User: A tryptophan sits on a helix of this target, an amniote sulfurtransferase, with glutamates and a leucine close by. How does the starting nanobody meet that patch?

Target: MVLPRFLLLPSARWAILGSAEAALWGLKSIKGSCHNFCTAICKDVTYMELKKLLNSKKIMLIDVRETWEILEYGKIPGSVNIPLDEVGEALQMNPKDFKEKYNEVKPSKSDSLVFSCLAGVRSKKALDTALSLGFNSAQNYAGGWKEWATYEFSEKKQGH

Starting nanobody: EVQLLESGGGEVQPGGSLRLSCAASGFTIGSALMSWYRQAPGKQREWVSVILRSGSTEYAESVKGRFTISRDNAKNTLYLQMSSLRAEDTAVYYCARYGFRGGDEPYVSWGQGTLVTVKP

In silico complex, binder last:
Amino acid sequence: MVLPRFLLLPSARWAILGSAEAALWGLKSIKGSCHNFCTAICKDVTYMELKKLLNSKKIMLIDVRETWEILEYGKIPGSVNIPLDEVGEALQMNPKDFKEKYNEVKPSKSDSLVFSCLAGVRSKKALDTALSLGFNSAQNYAGGWKEWATYEFSEKKQGH
Amino acid sequence: EVQLLESGGGEVQPGGSLRLSCAASGFTIGSALMSWYRQAPGKQREWVSVILRSGSTEYAESVKGRFTISRDNAKNTLYLQMSSLRAEDTAVYYCARYGFRGGDEPYVSWGQGTLVTVKP
Repeated sequence: MVLPRFLLLPSARWAILGSAEAALWGLKSIKGSCHNFCTAICKDVTYMELKKLLNSKKIMLIDVRETWEILEYGKIPGSVNIPLDEVGEALQMNPKDFKEKYNEVKPSKSDSLVFSCLAGVRSKKALDTALSLGFNSAQNYAGGWKEWATYEFSEKKQGH
Repeated sequence: EVQLLESGGGEVQPGGSLRLSCAASGFTIGSALMSWYRQAPGKQREWVSVILRSGSTEYAESVKGRFTISRDNAKNTLYLQMSSLRAEDTAVYYCARYGFRGGDEPYVSWGQGTLVTVKP
């Protein structure tokens, strides 16, 4: 059980899905995606790569938005909310405290972490923090919640 | 310009009640996620309650059943009805509005606070 001050419910989906502007914004965010030509682990992931990684359950997706943003707008399914200013402490706390605070098993330094936020800026800072702490498989979802919500809305329209 | 002005604080005996008000200007209060926070002397500011744009409410465990957050959109005012007050509720109470600046940067607008003192 995650114990953020705000976590429960409501209709945050209504606030996020509301316009063609959101869909256009998502397309612009894709242009910033990391290319997979790197010989090392690519630090940016695309929307499609993230969906694949989540379905395989081989990553921990960490959403570094403020807890109120999760409450108001919703979250990417399977994500763990650790606000940006808590990331450094969270990755260094003992596993029991991490489980109590975030209701998830603390990741090891060898685990694959993906950071996300609203639009990739905060999550890039979280990535830098994780790398400095030895989490060398960490990556950034640069498209963030804005892109995720946009593509998920577009998929539902196509499913007509 | 967003402005938040708290009022209604004062001294009260244990078990007593107070109603705090937060008059908002520069935005429509029903269009924003709003909270109450408090800061006791020498302690960090802590979250107390939130009301979402939908009207749904949540409370910190320490105040559940004793405090009620509400708003009046016509008066553009947020409220905190406090009852069964205890000495540990002594604090400066702040109204907060959640939003963004610069597009993507989360930002909290704060009022100046109103002091609640629960006499031992």

Model: Every structure and outcome here is a prediction, with no measured affinity behind it. Numbering runs sequentially along each chain, not by an antibody scheme.

The tryptophan is target W68, contacted by binder L33 in CDR1 and by Y98 and F100 in CDR3. In CDR2, L52 rests on target L71, and R53 forms a salt bridge with target E72. Further along CDR3, D104 and P106 reach target L118 and R122, respectively. This design is the first baseline.

User: What do the binder swaps Y98→E/D104→V do?

Model: The candidate ranks far lower. Y98 loses the ring that lies against target W68, and valine cannot keep D104's salt bridge to target K146. No reliable pose emerges, so either loss could be responsible.

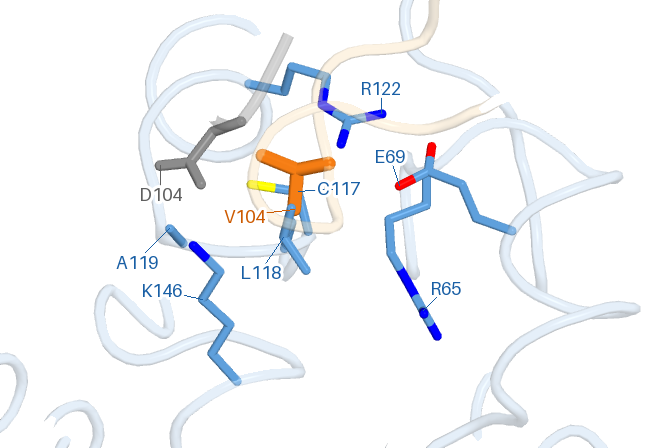
D104→V is overlaid on the baseline pose near target L118, R122 and K146, with the old side chain gray, the new orange and target residues blue. Each close-up shows one of several predicted models, with close polar atoms joined by dashes; the text follows the consensus of the predictions, so the two can differ.

User: And D104→W/P106→W?

Model: Predicted affinity decreases sharply. In the baseline, D104 lies against target L118, and P106 against target E66 and R122. Two bulky rings may crowd this stretch, and losing proline may loosen the loop, but the new contacts are uncertain.

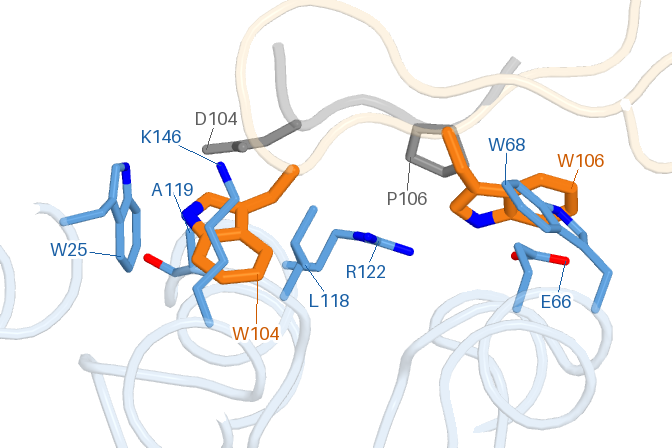
D104→W/P106→W is laid onto the baseline pose beside target E66, L118 and R122.

User: How does S35→D/V50→I fare?

Model: It is far inferior by the score. Binder S35 has no steady target contact, and V50 only grazes target L71. The candidate cannot be placed with confidence, and the contacts do not explain the drop.

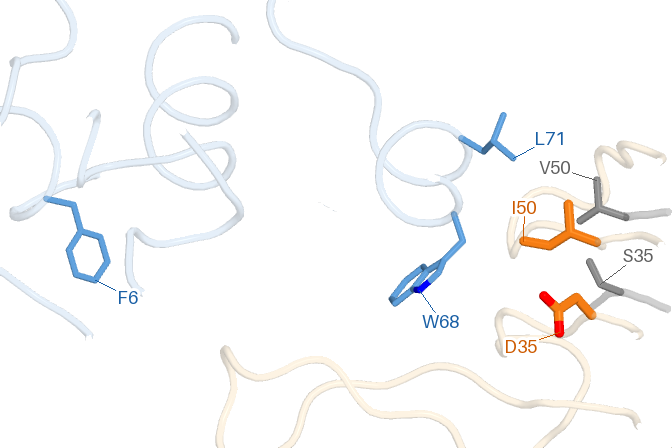
S35→D/V50→I appears with target W68 and L71.

User: What about V50→F/P106→H?

Model: This pair is expected to reduce affinity greatly. Phenylalanine adds bulk where V50 brushes target L71, while histidine replaces the compact proline against target E66 and R122. Poor fit is plausible, though there is no dependable pose to show it.

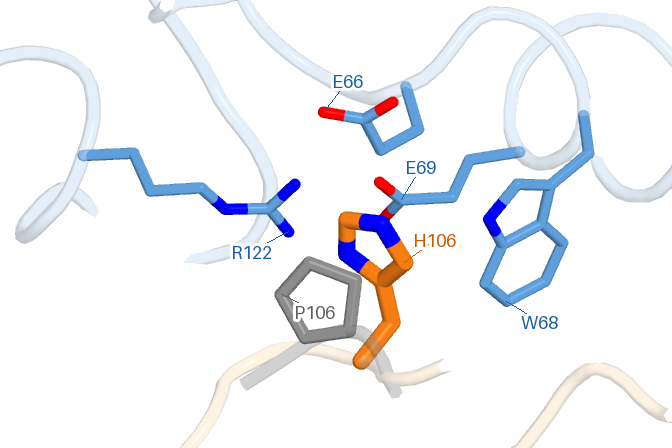
P106→H is overlaid on the baseline pose near target E66 and R122.

User: What happens with R53→I/S56→R?

Model: It ranks lower. Isoleucine removes the charge that pairs with target E72, and the new arginine goes where S56 has no lasting contact. The pose is uncertain, but the relocated charge apparently fails to compensate.

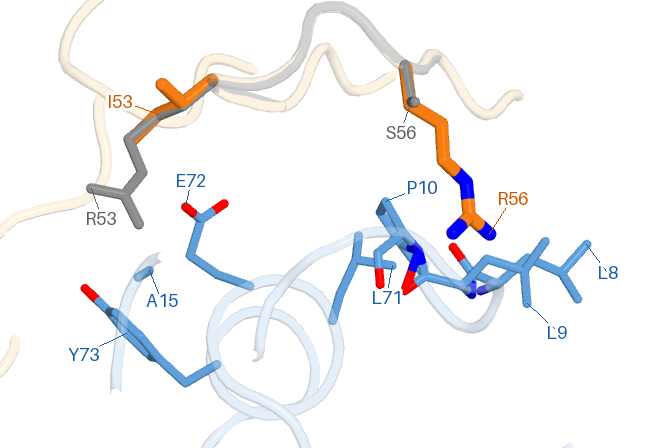
R53→I/S56→R is set on the baseline pose with target L71, E72 and Y73.

User: And L33→R alone?

Model: Predicted affinity decreases steeply. L33 nestles against target W68 and E72. Arginine might seem a partner for that glutamate, yet no convincing pose results, suggesting that a long, charged side chain fits badly here.

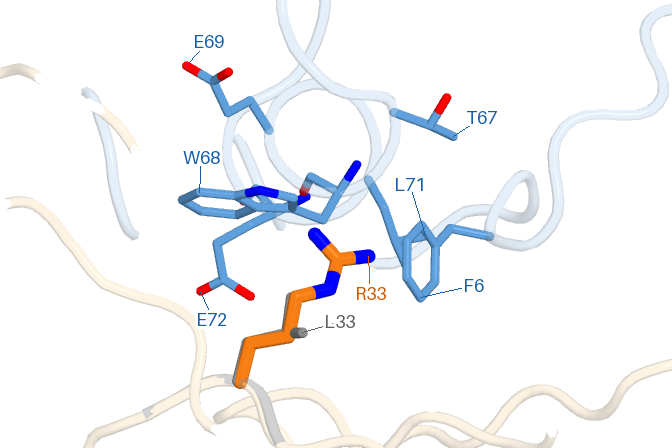
L33→R is laid onto the baseline pose near target W68 and E72.

User: Where does L52→F/D104→W land?

Model: It ranks far lower, with no trustworthy pose. Larger aromatics replace the leucine on target L71 and the aspartate that meets target L118, R122 and K146. Crowding at either position could account for it.

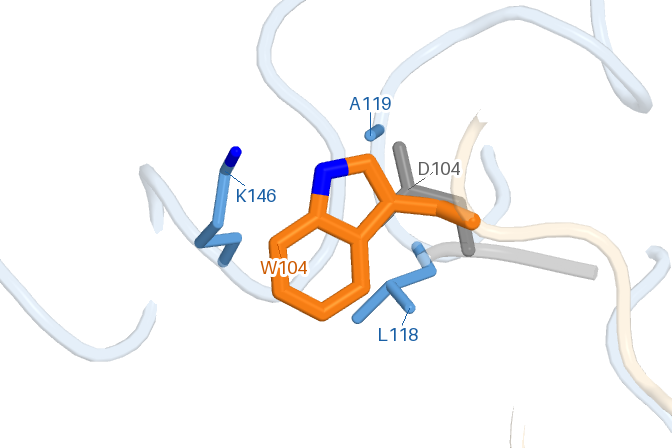
D104→W is shown beside target L118, A119 and K146.

User: What about E58→R/F100→Y?

Model: This candidate ranks far higher and becomes the baseline. Y100 keeps phenylalanine's contacts with target W68, E69, Y73 and L118 and adds a hydrogen bond to E69, a natural partner for its hydroxyl. R58 grazes target L71, where E58 has no steady contact. The pose shifts, and binder L33 comes off target W68. The hydrogen bond is an attractive explanation, but reversing a charge near an acidic helix may also help.

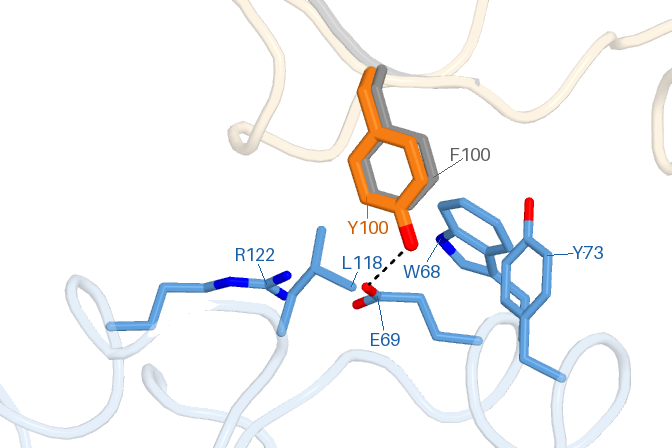
F100→Y appears among target W68, E69, Y73 and L118.

User: What does L33→V do?

Model: Predicted affinity increases, and V33 is carried forward with R58 and Y100. In the baseline L33 meets only target E72, whereas valine meets both W68 and E72, although binder P106 gives up a contact with W68. The shorter, branched side chain seems to fit the helix more snugly.

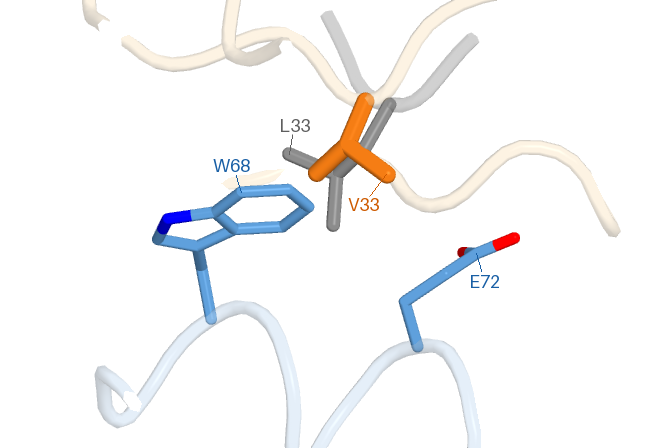
L33→V is shown against target W68 and E72.

User: And L52→K?

Model: That swap is expected to reduce affinity greatly. L52 now lies against target L71 and E72. Lysine trades this packing for a hydrogen bond to the L71 backbone, and the pose moves. Nonpolar contact appears to be worth more here than the polar bond.

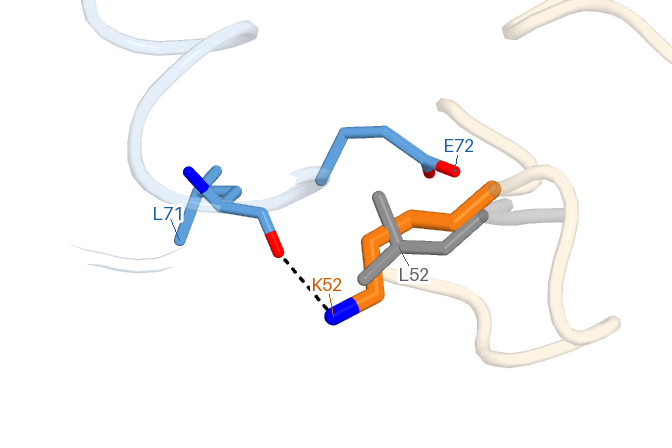
L52→K is drawn beside target L71 and E72.

User: How does R53→I/Y100→F compare?

Model: It is inferior by the score. I53 keeps the packing and backbone hydrogen bond with target E72 but loses the salt bridge. In a shifted pose, F100 lacks the hydrogen bond to target E69 and the contact with Y73. Either set of losses may contribute.

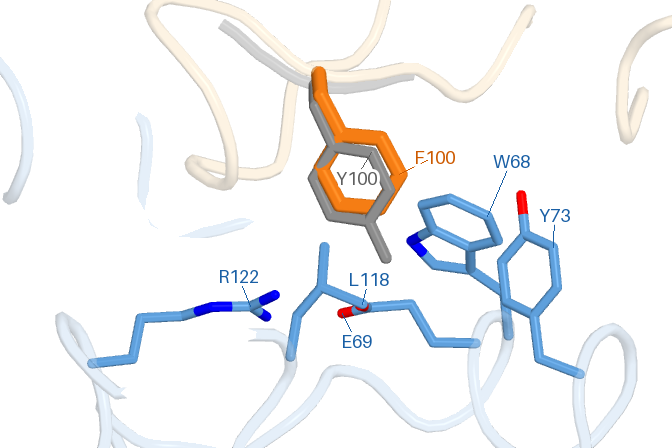
Y100→F appears near target E69 and Y73, with the old binder laid onto the new pose.

User: What about R53→I/Y98→G?

Model: It ranks far lower, and its pose is unresolved. Besides the loss of the charge facing target E72, glycine removes the ring against target W68 and may make CDR3 floppier.

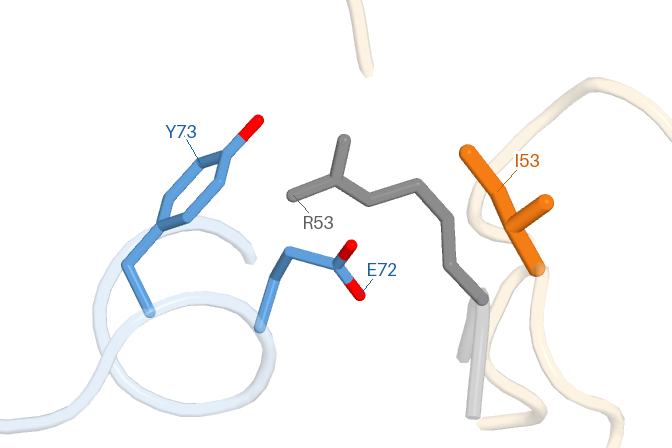
R53→I is shown with target E72 and Y73.

User: And R53→S/G99→Y?

Model: Predicted affinity is essentially unchanged, so the baseline stays. Serine keeps the backbone hydrogen bond to target E72 and replaces the salt bridge with another hydrogen bond. Y99, like glycine, only skims target W68. A neutral polar partner for E72 may suffice, unless the two swaps offset each other.

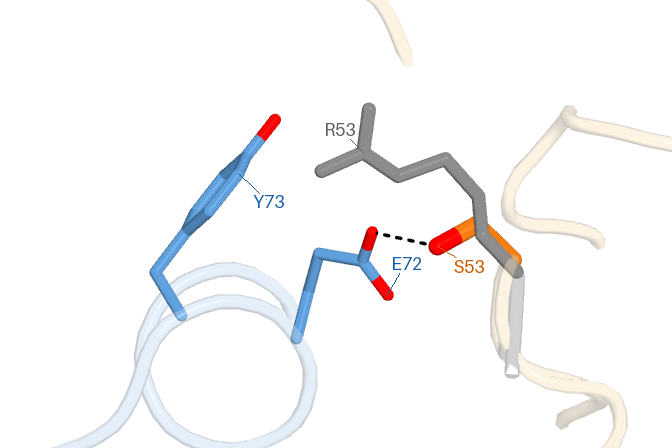
R53→S is drawn next to target E72 and Y73.

User: What comes of L52→W/R53→I?

Model: The candidate is far inferior by the score. W52 contacts target W68 and L71 instead of L71 and E72, and I53 forfeits the salt bridge. The binder shifts, and its Y100 leaves target Y73. The large indole may be pushing the interface out of register.

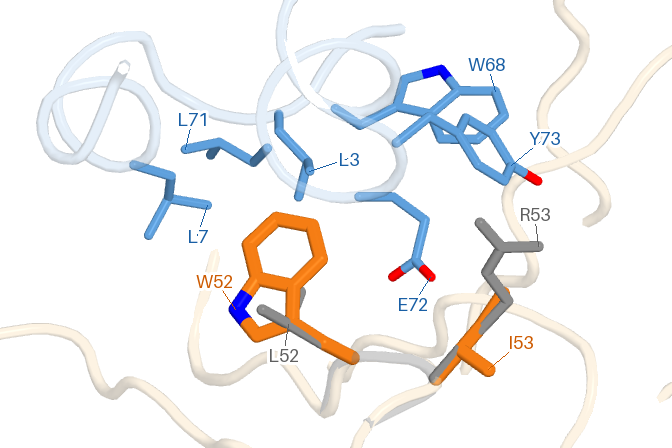
L52→W/R53→I appears with target W68, L71, E72 and Y73, the old binder overlaid on the new pose.

User: How about Y98→G/Y100→F?

Model: Predicted affinity decreases sharply. G98 hardly reaches target W68, and F100 keeps its packing but loses the hydrogen bond to target E69. Binder Y37 gains a hydrogen bond to target E66, while D104 exchanges its packing on target L118 for hydrogen bonds to the backbone of L118 and V121. These gains apparently cannot replace the ring and hydroxyl.

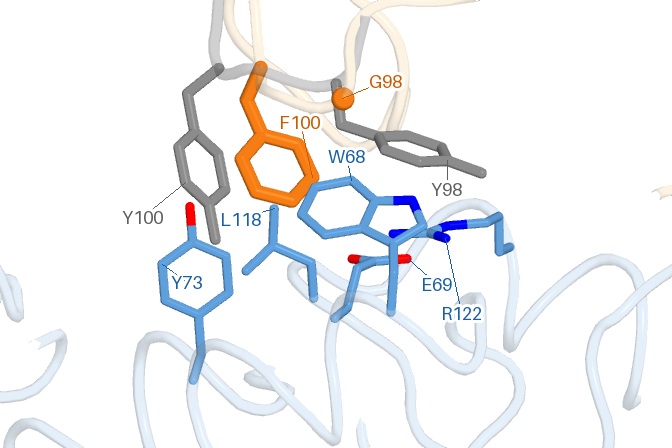
Y98→G/Y100→F is shown near target W68, E69 and L118, with the old binder laid onto the new pose.

User: What does R53→K/Y100→W give?

Model: It ranks lower. K53 stays against target E72 and gains a hydrogen bond to target Y73, but the salt bridge goes. W100 retains tyrosine's partners, including the hydrogen bond to target E69. The pose shifts, so the cost may lie in accommodating the larger ring or in the lost charge pair.

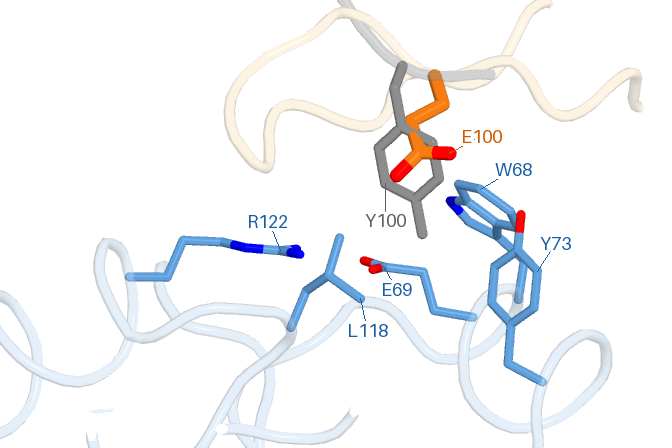
Y100→E is drawn among target W68, E69, Y73 and L118.

User: Taking the Y100→E swap together with L52→H, how does L52→H/Y100→E fare, and how does it compare with R53→K/Y100→W?

Model: L52→H/Y100→E is expected to reduce affinity greatly, a larger fall than for R53→K/Y100→W, and it has no reliable pose. Histidine puts a polar ring where leucine meets target L71 and E72. Glutamate removes an aromatic surface and probably repels target E69, whereas tryptophan keeps both a ring and a hydrogen bond donor there.

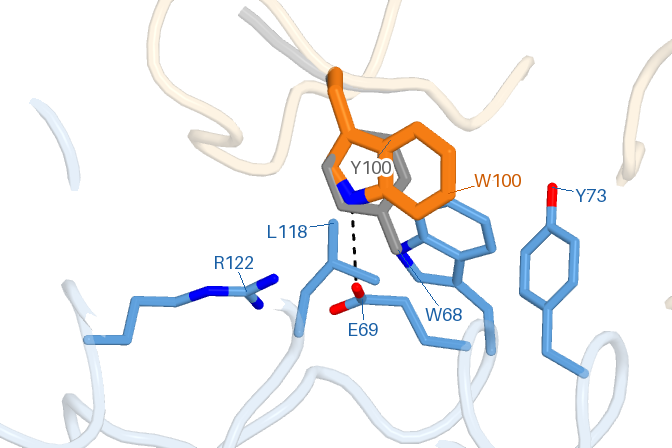
Y100→W appears among target W68, E69, Y73 and L118, the old binder overlaid on the new pose.

User: And Y100→R/D104→Y?

Model: It ranks far lower, with no credible placement. Arginine could in principle pair with target E69, but it lacks the ring that Y100 sets against target W68, Y73 and L118. Tyrosine also adds bulk where D104 meets target L118 and R122, so the blame cannot be divided.

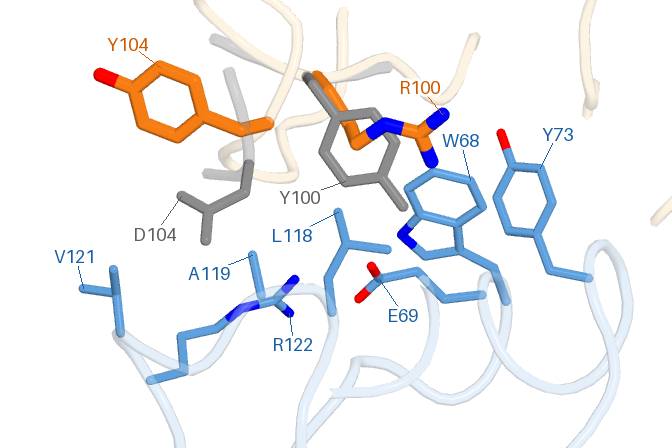
Y100→R/D104→Y is laid onto the baseline pose near target E69, L118 and R122.

User: Which design ranks highest overall?

Model: The one carrying L33→V/E58→R/F100→Y. It is far superior to the start by the score, and its interface is predicted with confidence.

Its sequence: EVQLLESGGGEVQPGGSLRLSCAASGFTIGSAVMSWYRQAPGKQREWVSVILRSGSTRYAESVKGRFTISRDNAKNTLYLQMSSLRAEDTAVYYCARYGYRGGDEPYVSWGQGTLVTVKP

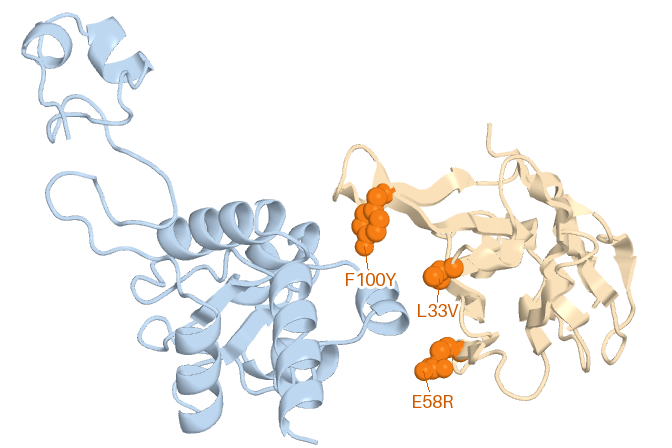
The whole complex shows the target in pale blue and the binder in pale orange, with side chains that differ from the start as orange spheres.

User: What does this target want from a binder?

Model: The predictions favor close packing around target W68 and polar partners for the neighboring glutamates. On the binder, that means a small hydrophobic valine at 33, leucine at 52 against target L71, and an aromatic ring at 98. Position 100 favors tyrosine, which both packs broadly and hydrogen bonds to target E69, although its gain comes jointly with R58. Position 53 favors a side chain that bonds to target E72, arginine or perhaps serine. Compact D104 and P106 cover target L118, R122 and E66.

The predictions disfavor arginine at 33 and lysine at 52, each tested alone. Paired swaps also argue, less directly, against removing the rings at 98 and 100, placing isoleucine at 53, or adding bulky aromatics at 52, 104 and 106.